Side-chain changes in a minibinder against an HPt domain protein

The starting design was a 65-residue minibinder that laid two helices against a largely helical surface of its target, an HPt domain-containing protein from Nitritalea halalkaliphila.

Target sequence: MYDFGYLKEITDHDQELMQQVVDEFLLLCEESTAAFSHASSAQDPALLYNFAHKIKPNLVMLGVPKSLVQEVVYLEASGKAATWTEELQARIEQVISLLQVLRRELASATL

Starting binder sequence: MRKDRLERRLDIYLKLAVRFMERVGREEEEDDDEFEIDEEFEEIFEDFADFIEDAFFELAFVEEQ

On the binder's first helix, Arg5 and Arg9 paired with target Glu24 and Glu31, Tyr13 hydrogen-bonded to target Asn58, and Ile12 and Leu16 covered target Val21. The second helix set hydrophobic side chains against target Tyr6, Pro57, Val60 and Met61, and acidic ones near target His53, Lys54 and Lys56.

All structures and binding effects described here, however plausible, were computed and not measured. Each mutant was built on, and compared with, the baseline, meaning the best design up to that point. Changes always refer to the binder.

For the binder carrying p.Glu40Asp, predicted association with the target was on par with the baseline. On the second helix, Glu40 had only grazed target Val60, whereas the shorter aspartate formed a salt bridge with target Lys66. An ion pair at the margin may add little because water competes for both charges. The change was not kept.

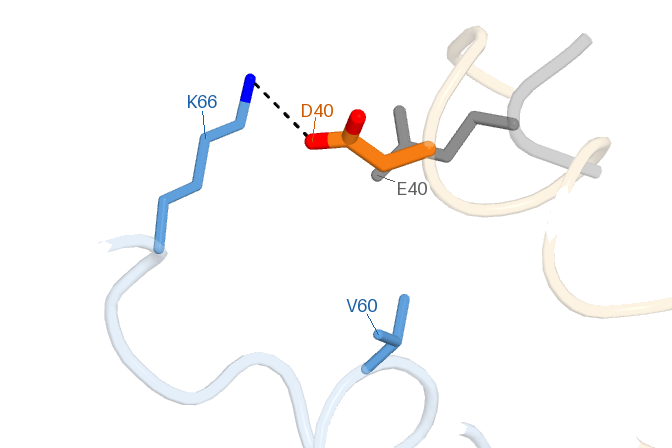
The p.Glu40Asp change near target Val60 and Lys66, with the old side chain in gray, the new one in orange and target residues in blue. Only one of the repeated predictions is pictured each time, with dashes for its possible hydrogen bonds; the text goes by what most predictions agree on, which may be fewer bonds.

Modelling p.Glu43Asn with p.Asp54His gave severely impaired binding, and the pair was discarded. Binder Glu43 had formed a salt bridge with target Lys56, while Asp54 lay loosely beside target Asn50 and Lys54. The mutant could not be placed reliably. Removing acids that faced lysines may have weakened the attraction, though neither change could be blamed individually.

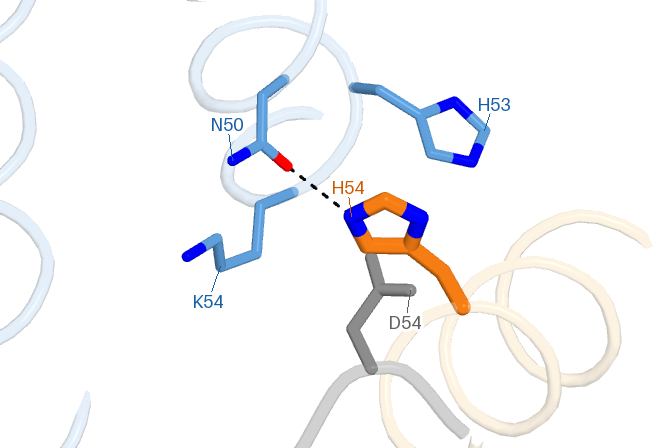
The p.Asp54His change with target Asn50, His53 and Lys54.

Together, p.Met1Ser and p.Phe48Leu appeared beneficial to predicted binding, and both entered the baseline. At the binder's tip, serine gave up methionine's faint contact with target Glu31. On the second helix, Phe48 had rested against target Pro57, Asn58 and Met61, while leucine retained only Pro57. Binder Arg19 also settled against target Thr11. A smaller side chain at 48 may have let the helices seat better, but the paired changes left that uncertain.

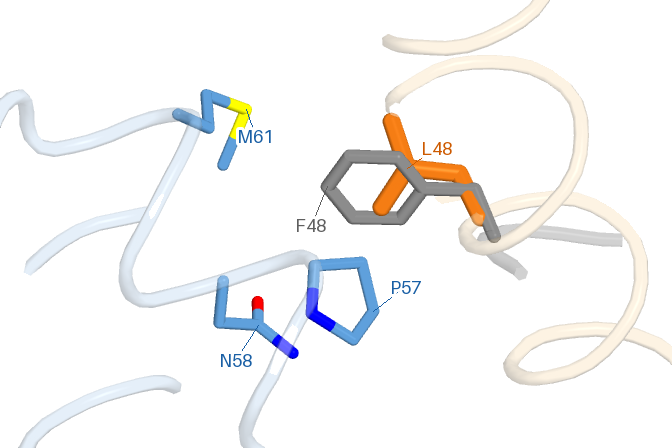
The p.Phe48Leu change with target Pro57, Asn58 and Met61.

The mutant combining p.Phe20Ile, p.Leu48Trp and p.Asp54Glu was predicted to bind worse and was dropped. Isoleucine preserved the contact of Phe20 with target Ile10. Tryptophan reached target Met61 as well as Pro57, and glutamate, replacing a barely engaged aspartate, hydrogen-bonded to target Asn50 and lay against target Lys54. Binder Arg19 lost its packing on target Asp14. Added contact was evidently no guarantee of improvement, and bulk at 48 was one possible cost.

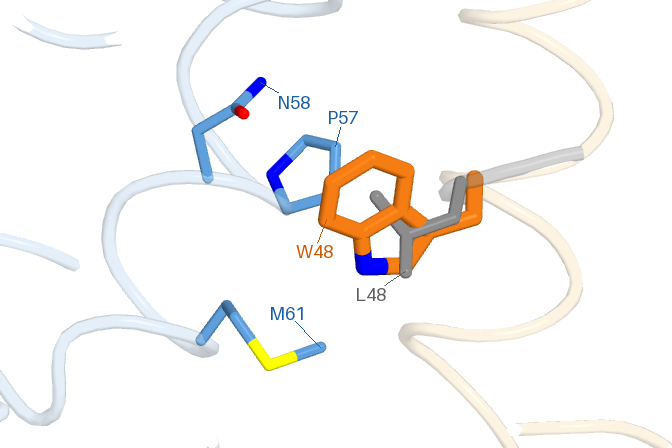
The p.Leu48Trp change with target Pro57, Asn58 and Met61.

Given p.Tyr13Arg and p.Leu48Ile, the mutant was expected to fall far short of the baseline, and was set aside. Binder Tyr13 had lain against target Glu24 and Asn58, hydrogen-bonding to the latter, and Leu48 had met target Pro57. No dependable binding arrangement emerged. Arginine lacks tyrosine's flat ring, and isoleucine branches close to the backbone, so either might have spoiled the fit.

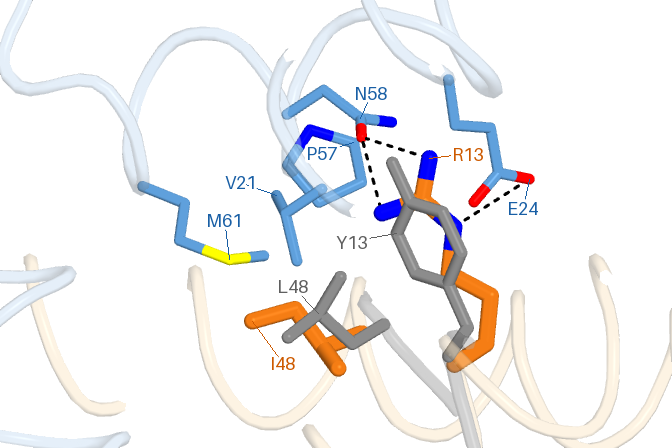
The p.Tyr13Arg and p.Leu48Ile changes with target Val21, Glu24, Pro57, Asn58 and Met61.

With p.Arg9Met and p.Phe35Tyr, association was strongly disfavored in the model, and the baseline stood. Methionine merely brushed target Glu24, losing the salt bridges from Arg9 to target Glu24 and Glu31. In the binder's loop, tyrosine did not maintain the contact of Phe35 with target Glu9. Binder Tyr13 also came away from target Glu24. Losing a positive charge beside these acids seemed the likelier cause.

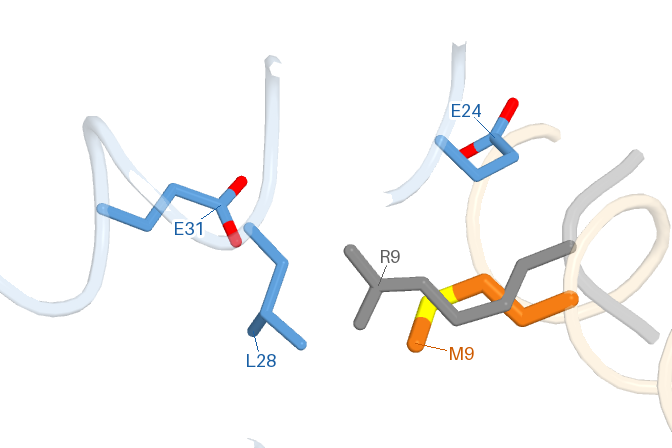
The p.Arg9Met change with target Glu24, Leu28 and Glu31.

The model returned essentially unaltered binding for p.Arg8Glu with p.Arg19Met, and neither was retained. Binder Arg8 had no stable partner, and glutamate only skimmed target Gln20 and Glu24. Arg19 had spanned target Ile10, Thr11, Asp14 and Leu17, with a hydrogen bond to the Thr11 backbone and a salt bridge to Asp14. Methionine kept just the packing on Thr11, suggesting that this elaborate network was dispensable.

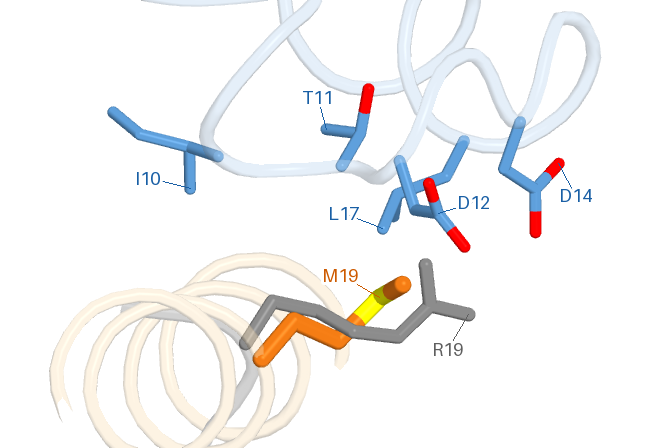
The p.Arg19Met change with target Ile10, Thr11, Asp14 and Leu17.

On its own, p.Phe41Asp appeared beneficial to computed binding and was carried forward. The phenylalanine, on the second helix, had leaned on target Tyr6 and Ile10. Aspartate instead hydrogen-bonded to Tyr6, and binder Arg23 came to rest on target Ile10. A tyrosine hydroxyl is a good donor to a carboxylate, so this spot may have suited a small polar partner better than a ring.

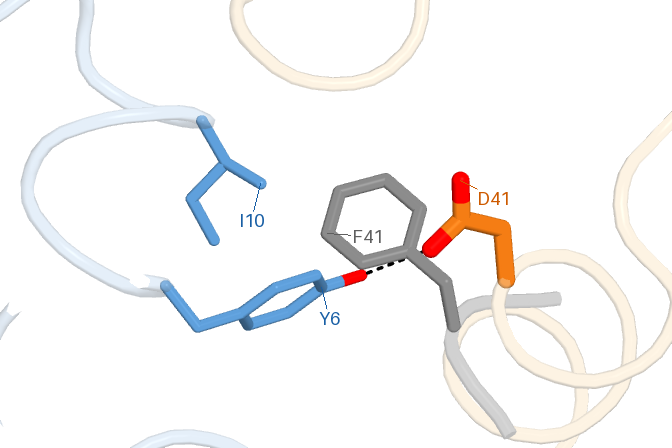
The p.Phe41Asp change with target Tyr6 and Ile10.

The p.Arg9Glu and p.Glu40Asp mutant was predicted to bind much worse and was dropped. Glutamate at 9 gained a salt bridge to target Lys54, but forfeited arginine's acidic partners and put a negative charge beside target Glu24. Binder Tyr13 lost its hydrogen bond to target Asn58. Position 40 went from no steady contact to grazing target Tyr6 and Lys66. Since p.Glu40Asp had been neutral on an earlier baseline, the charge reversal was probably responsible.

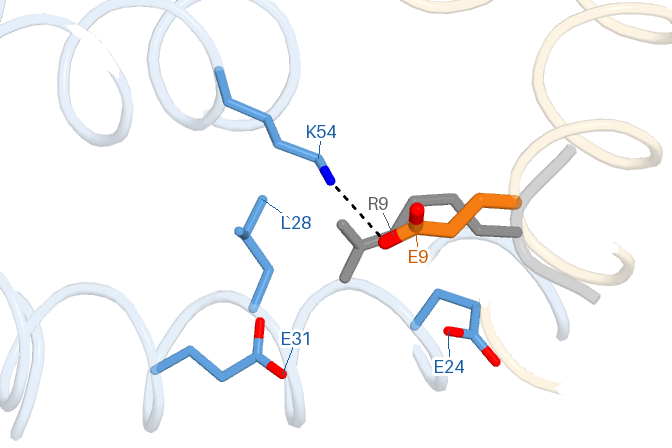
The p.Arg9Glu change with target Glu24, Leu28, Glu31 and Lys54.

Given p.Arg9Glu, p.Arg19Lys and p.Asp47Met, binding was expected to fall well below the baseline, so none was adopted. Glutamate at 9 again faced target Glu24. Lysine preserved the salt bridge from position 19 to target Asp14, but not the hydrogen bond to target Thr11. Methionine at 47 stayed on target Pro57 while losing aspartate's bridge to target Lys56. Charge pairing had thus suffered on both helices, a plausible explanation.

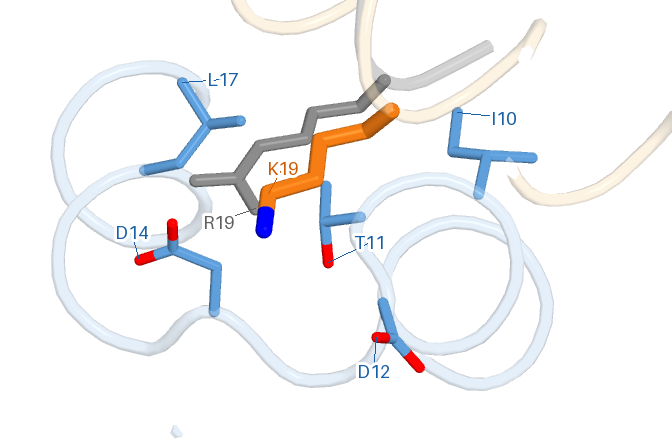
The p.Arg19Lys change with target Ile10, Thr11, Asp14 and Leu17.

For the binder carrying p.Ile12Met and p.Asp41Ser, predicted association was heavily disfavored, and the baseline remained. Methionine touched target Gln20, Val21 and Glu24 just as isoleucine had, and serine still hydrogen-bonded to target Tyr6. These local contacts did not explain the result. Nearby, however, binder Arg9 and Tyr13 no longer packed against target Glu24, and Tyr13 lost its bond to target Asn58, hinting that the first helix had shifted.

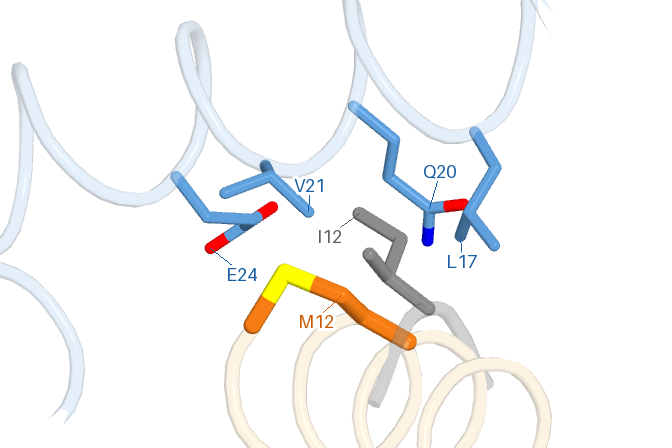
The p.Ile12Met change with target Leu17, Gln20, Val21 and Glu24.

Modelling p.Arg9Glu with p.Phe20Ala gave greatly impaired binding, and both were rejected. Alanine gave up the light contact of Phe20 with target Tyr6 and Ile10. Glutamate at 9 once more paired with target Lys54 while crowding the charge of target Glu24, and binder Tyr13 disengaged from target Glu24 and Asn58. The recurring pattern suggested that Arg9 helped hold Tyr13 in place.

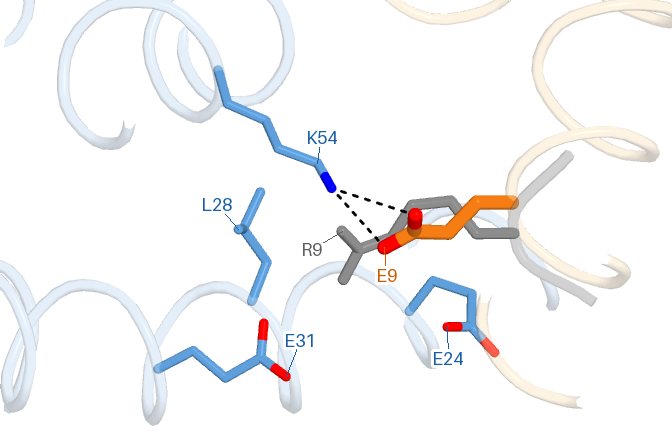
The p.Arg9Glu change with target Glu24, Leu28, Glu31 and Lys54.

By itself, p.Asp50Gln appeared highly detrimental to predicted binding and was not kept. Binder Asp50 had hydrogen-bonded to target His53, which the longer, neutral glutamine hardly touched. One helical turn away, binder Asp54 lost the packing and salt bridge it had by then acquired with target Lys54. A short acid at 50 may have helped position this stretch against the target's basic patch.

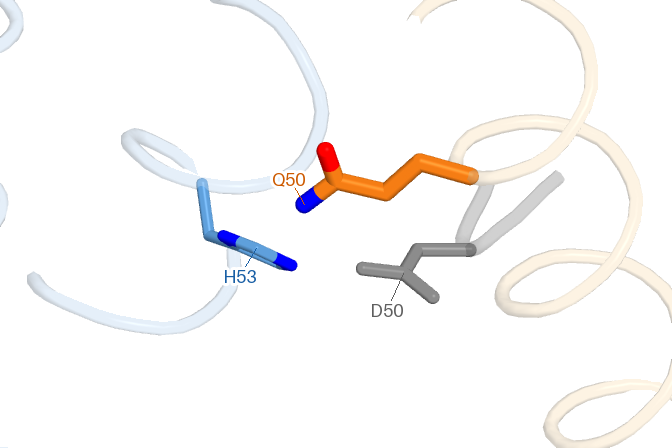
The p.Asp50Gln change with target His53.

The mutant with p.Arg19Lys, p.Ile44Leu and p.Phe57Ala was predicted to bind better and became the baseline. Lysine kept arginine's salt bridge to target Asp14 and packed on target Thr11. Leucine retained isoleucine's contacts with target Tyr6 and Val60 and extended to target Pro57. Position 57 of the binder had no lasting contact before or after, while binder Arg2 gained a bridge to target Glu31. Fuller hydrophobic packing at 44 was a reasonable explanation, though it was never tested alone.

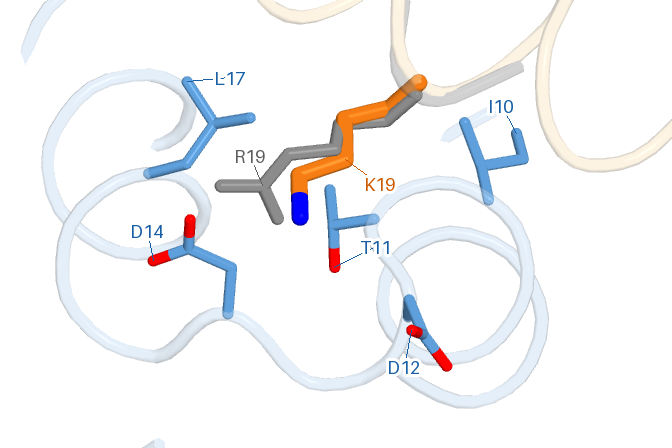
The p.Arg19Lys change with target Ile10, Thr11, Asp14 and Leu17.

Given p.Glu40Asp, p.Asp47Met and p.Asp54Glu, the mutant was expected to trail the baseline by a wide margin, and was abandoned. Position 40 remained marginal, near target Tyr6. Methionine at 47 spread over target Lys56, Pro57 and Val60, but could not reproduce aspartate's salt bridge to Lys56. Glutamate at 54 traded the bridge to target Lys54 for a hydrogen bond to target His53. The new contacts apparently could not replace the ion pairs, and binder Tyr13 also lost packing.

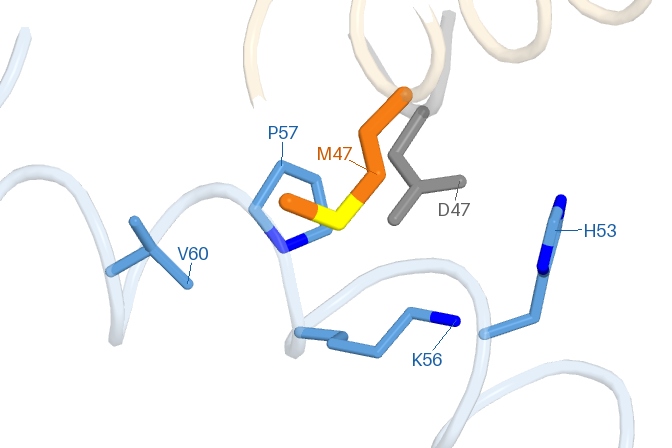
The p.Asp47Met change with target His53, Lys56, Pro57 and Val60.

With p.Glu27Phe, p.Asp50Gln and p.Asp54Glu, computed association was sharply disfavored, leaving the baseline unchanged. Neither side chain at 27 engaged the target steadily. Glutamine at 50 preserved the hydrogen bond to target His53 this time, but glutamate at 54 only brushed that histidine and lost the bridge to target Lys54. Both mutants with glutamine at 50 lacked that bridge, suggesting that the histidine bond alone was insufficient.

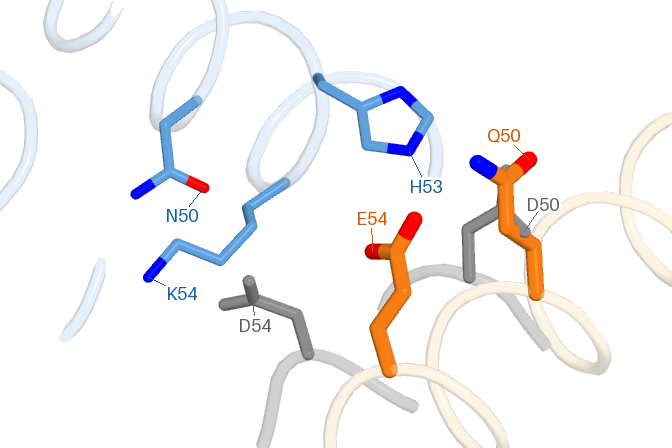
The p.Asp54Glu and p.Asp50Gln changes with target Asn50, His53 and Lys54.

Modelling p.Glu58Gln gave practically unaltered binding, and the change was not adopted. Glutamate and glutamine alike made only glancing contact with target Lys54, so the charge at this end of the second helix seemed to matter little. Binder Arg2 lost its bridge to target Glu31 without evident cost.

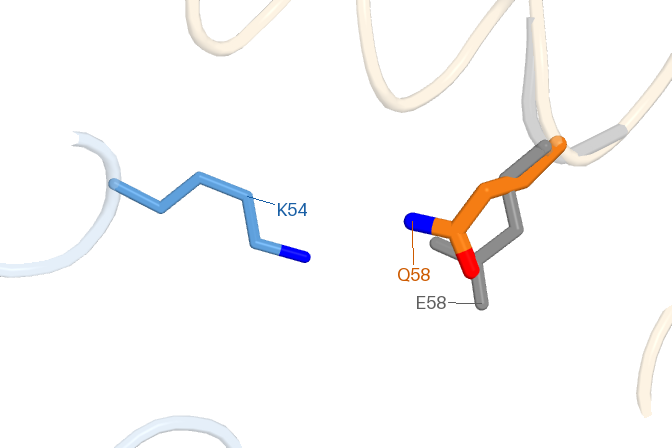
The p.Glu58Gln change with target Lys54.

In combination, p.Arg8His, p.Leu16Glu and p.Asp47Tyr appeared severely detrimental to predicted binding and were discarded. Binder Arg8 had scarcely reached target Gln20, but Leu16 had nestled among target Ile10, Val21 and Met61, and Asp47 had paired with target Lys56 beside Pro57. The mutant had no trustworthy position on the target. Burying a carboxylate among hydrophobic groups is costly, and losing the acid at 47 may have compounded the problem.

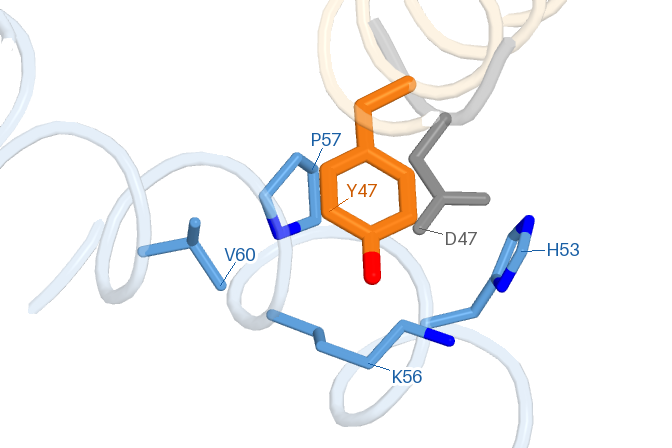
The p.Asp47Tyr change with target His53, Lys56, Pro57 and Val60, shown with the mutant laid onto the earlier design's pose.

The best design overall carried p.Met1Ser, p.Arg19Lys, p.Phe41Asp, p.Ile44Leu, p.Phe48Leu and p.Phe57Ala. It was predicted to bind far better than the starting design, with a confidently modelled interface.

Final binder sequence: SRKDRLERRLDIYLKLAVKFMERVGREEEEDDDEFEIDEEDEELFEDLADFIEDAFAELAFVEEQ

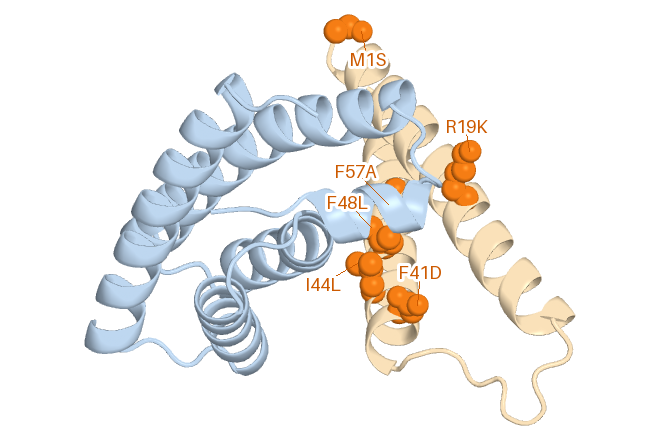
The final complex, with the target in pale blue, the binder in pale orange and side chains that differ from the start as orange spheres.

On the first helix, the predictions favored arginine at 9 facing target Glu24 and Glu31, tyrosine at 13 against target Glu24 and Asn58, and aliphatic side chains at 12 and 16 over target Val21. On the second, they favored leucines at 44 and 48 around target Pro57, and aspartates at 41, 47, 50 and 54, meeting target Tyr6, Lys56, His53 and Lys54 respectively. The evidence was cleanest at 41 and 50, which were changed singly. Binder positions 8, 19, 40 and 58 appeared more tolerant.

The predictions argued against an acid at 9 or 16, a bulky ring at 41 or 48, and lengthening or neutralizing the second helix's interface aspartates, although most of these changes were tried only in combination. They also disfavored mutants that pulled binder Tyr13 away from the target, whatever contacts were gained elsewhere.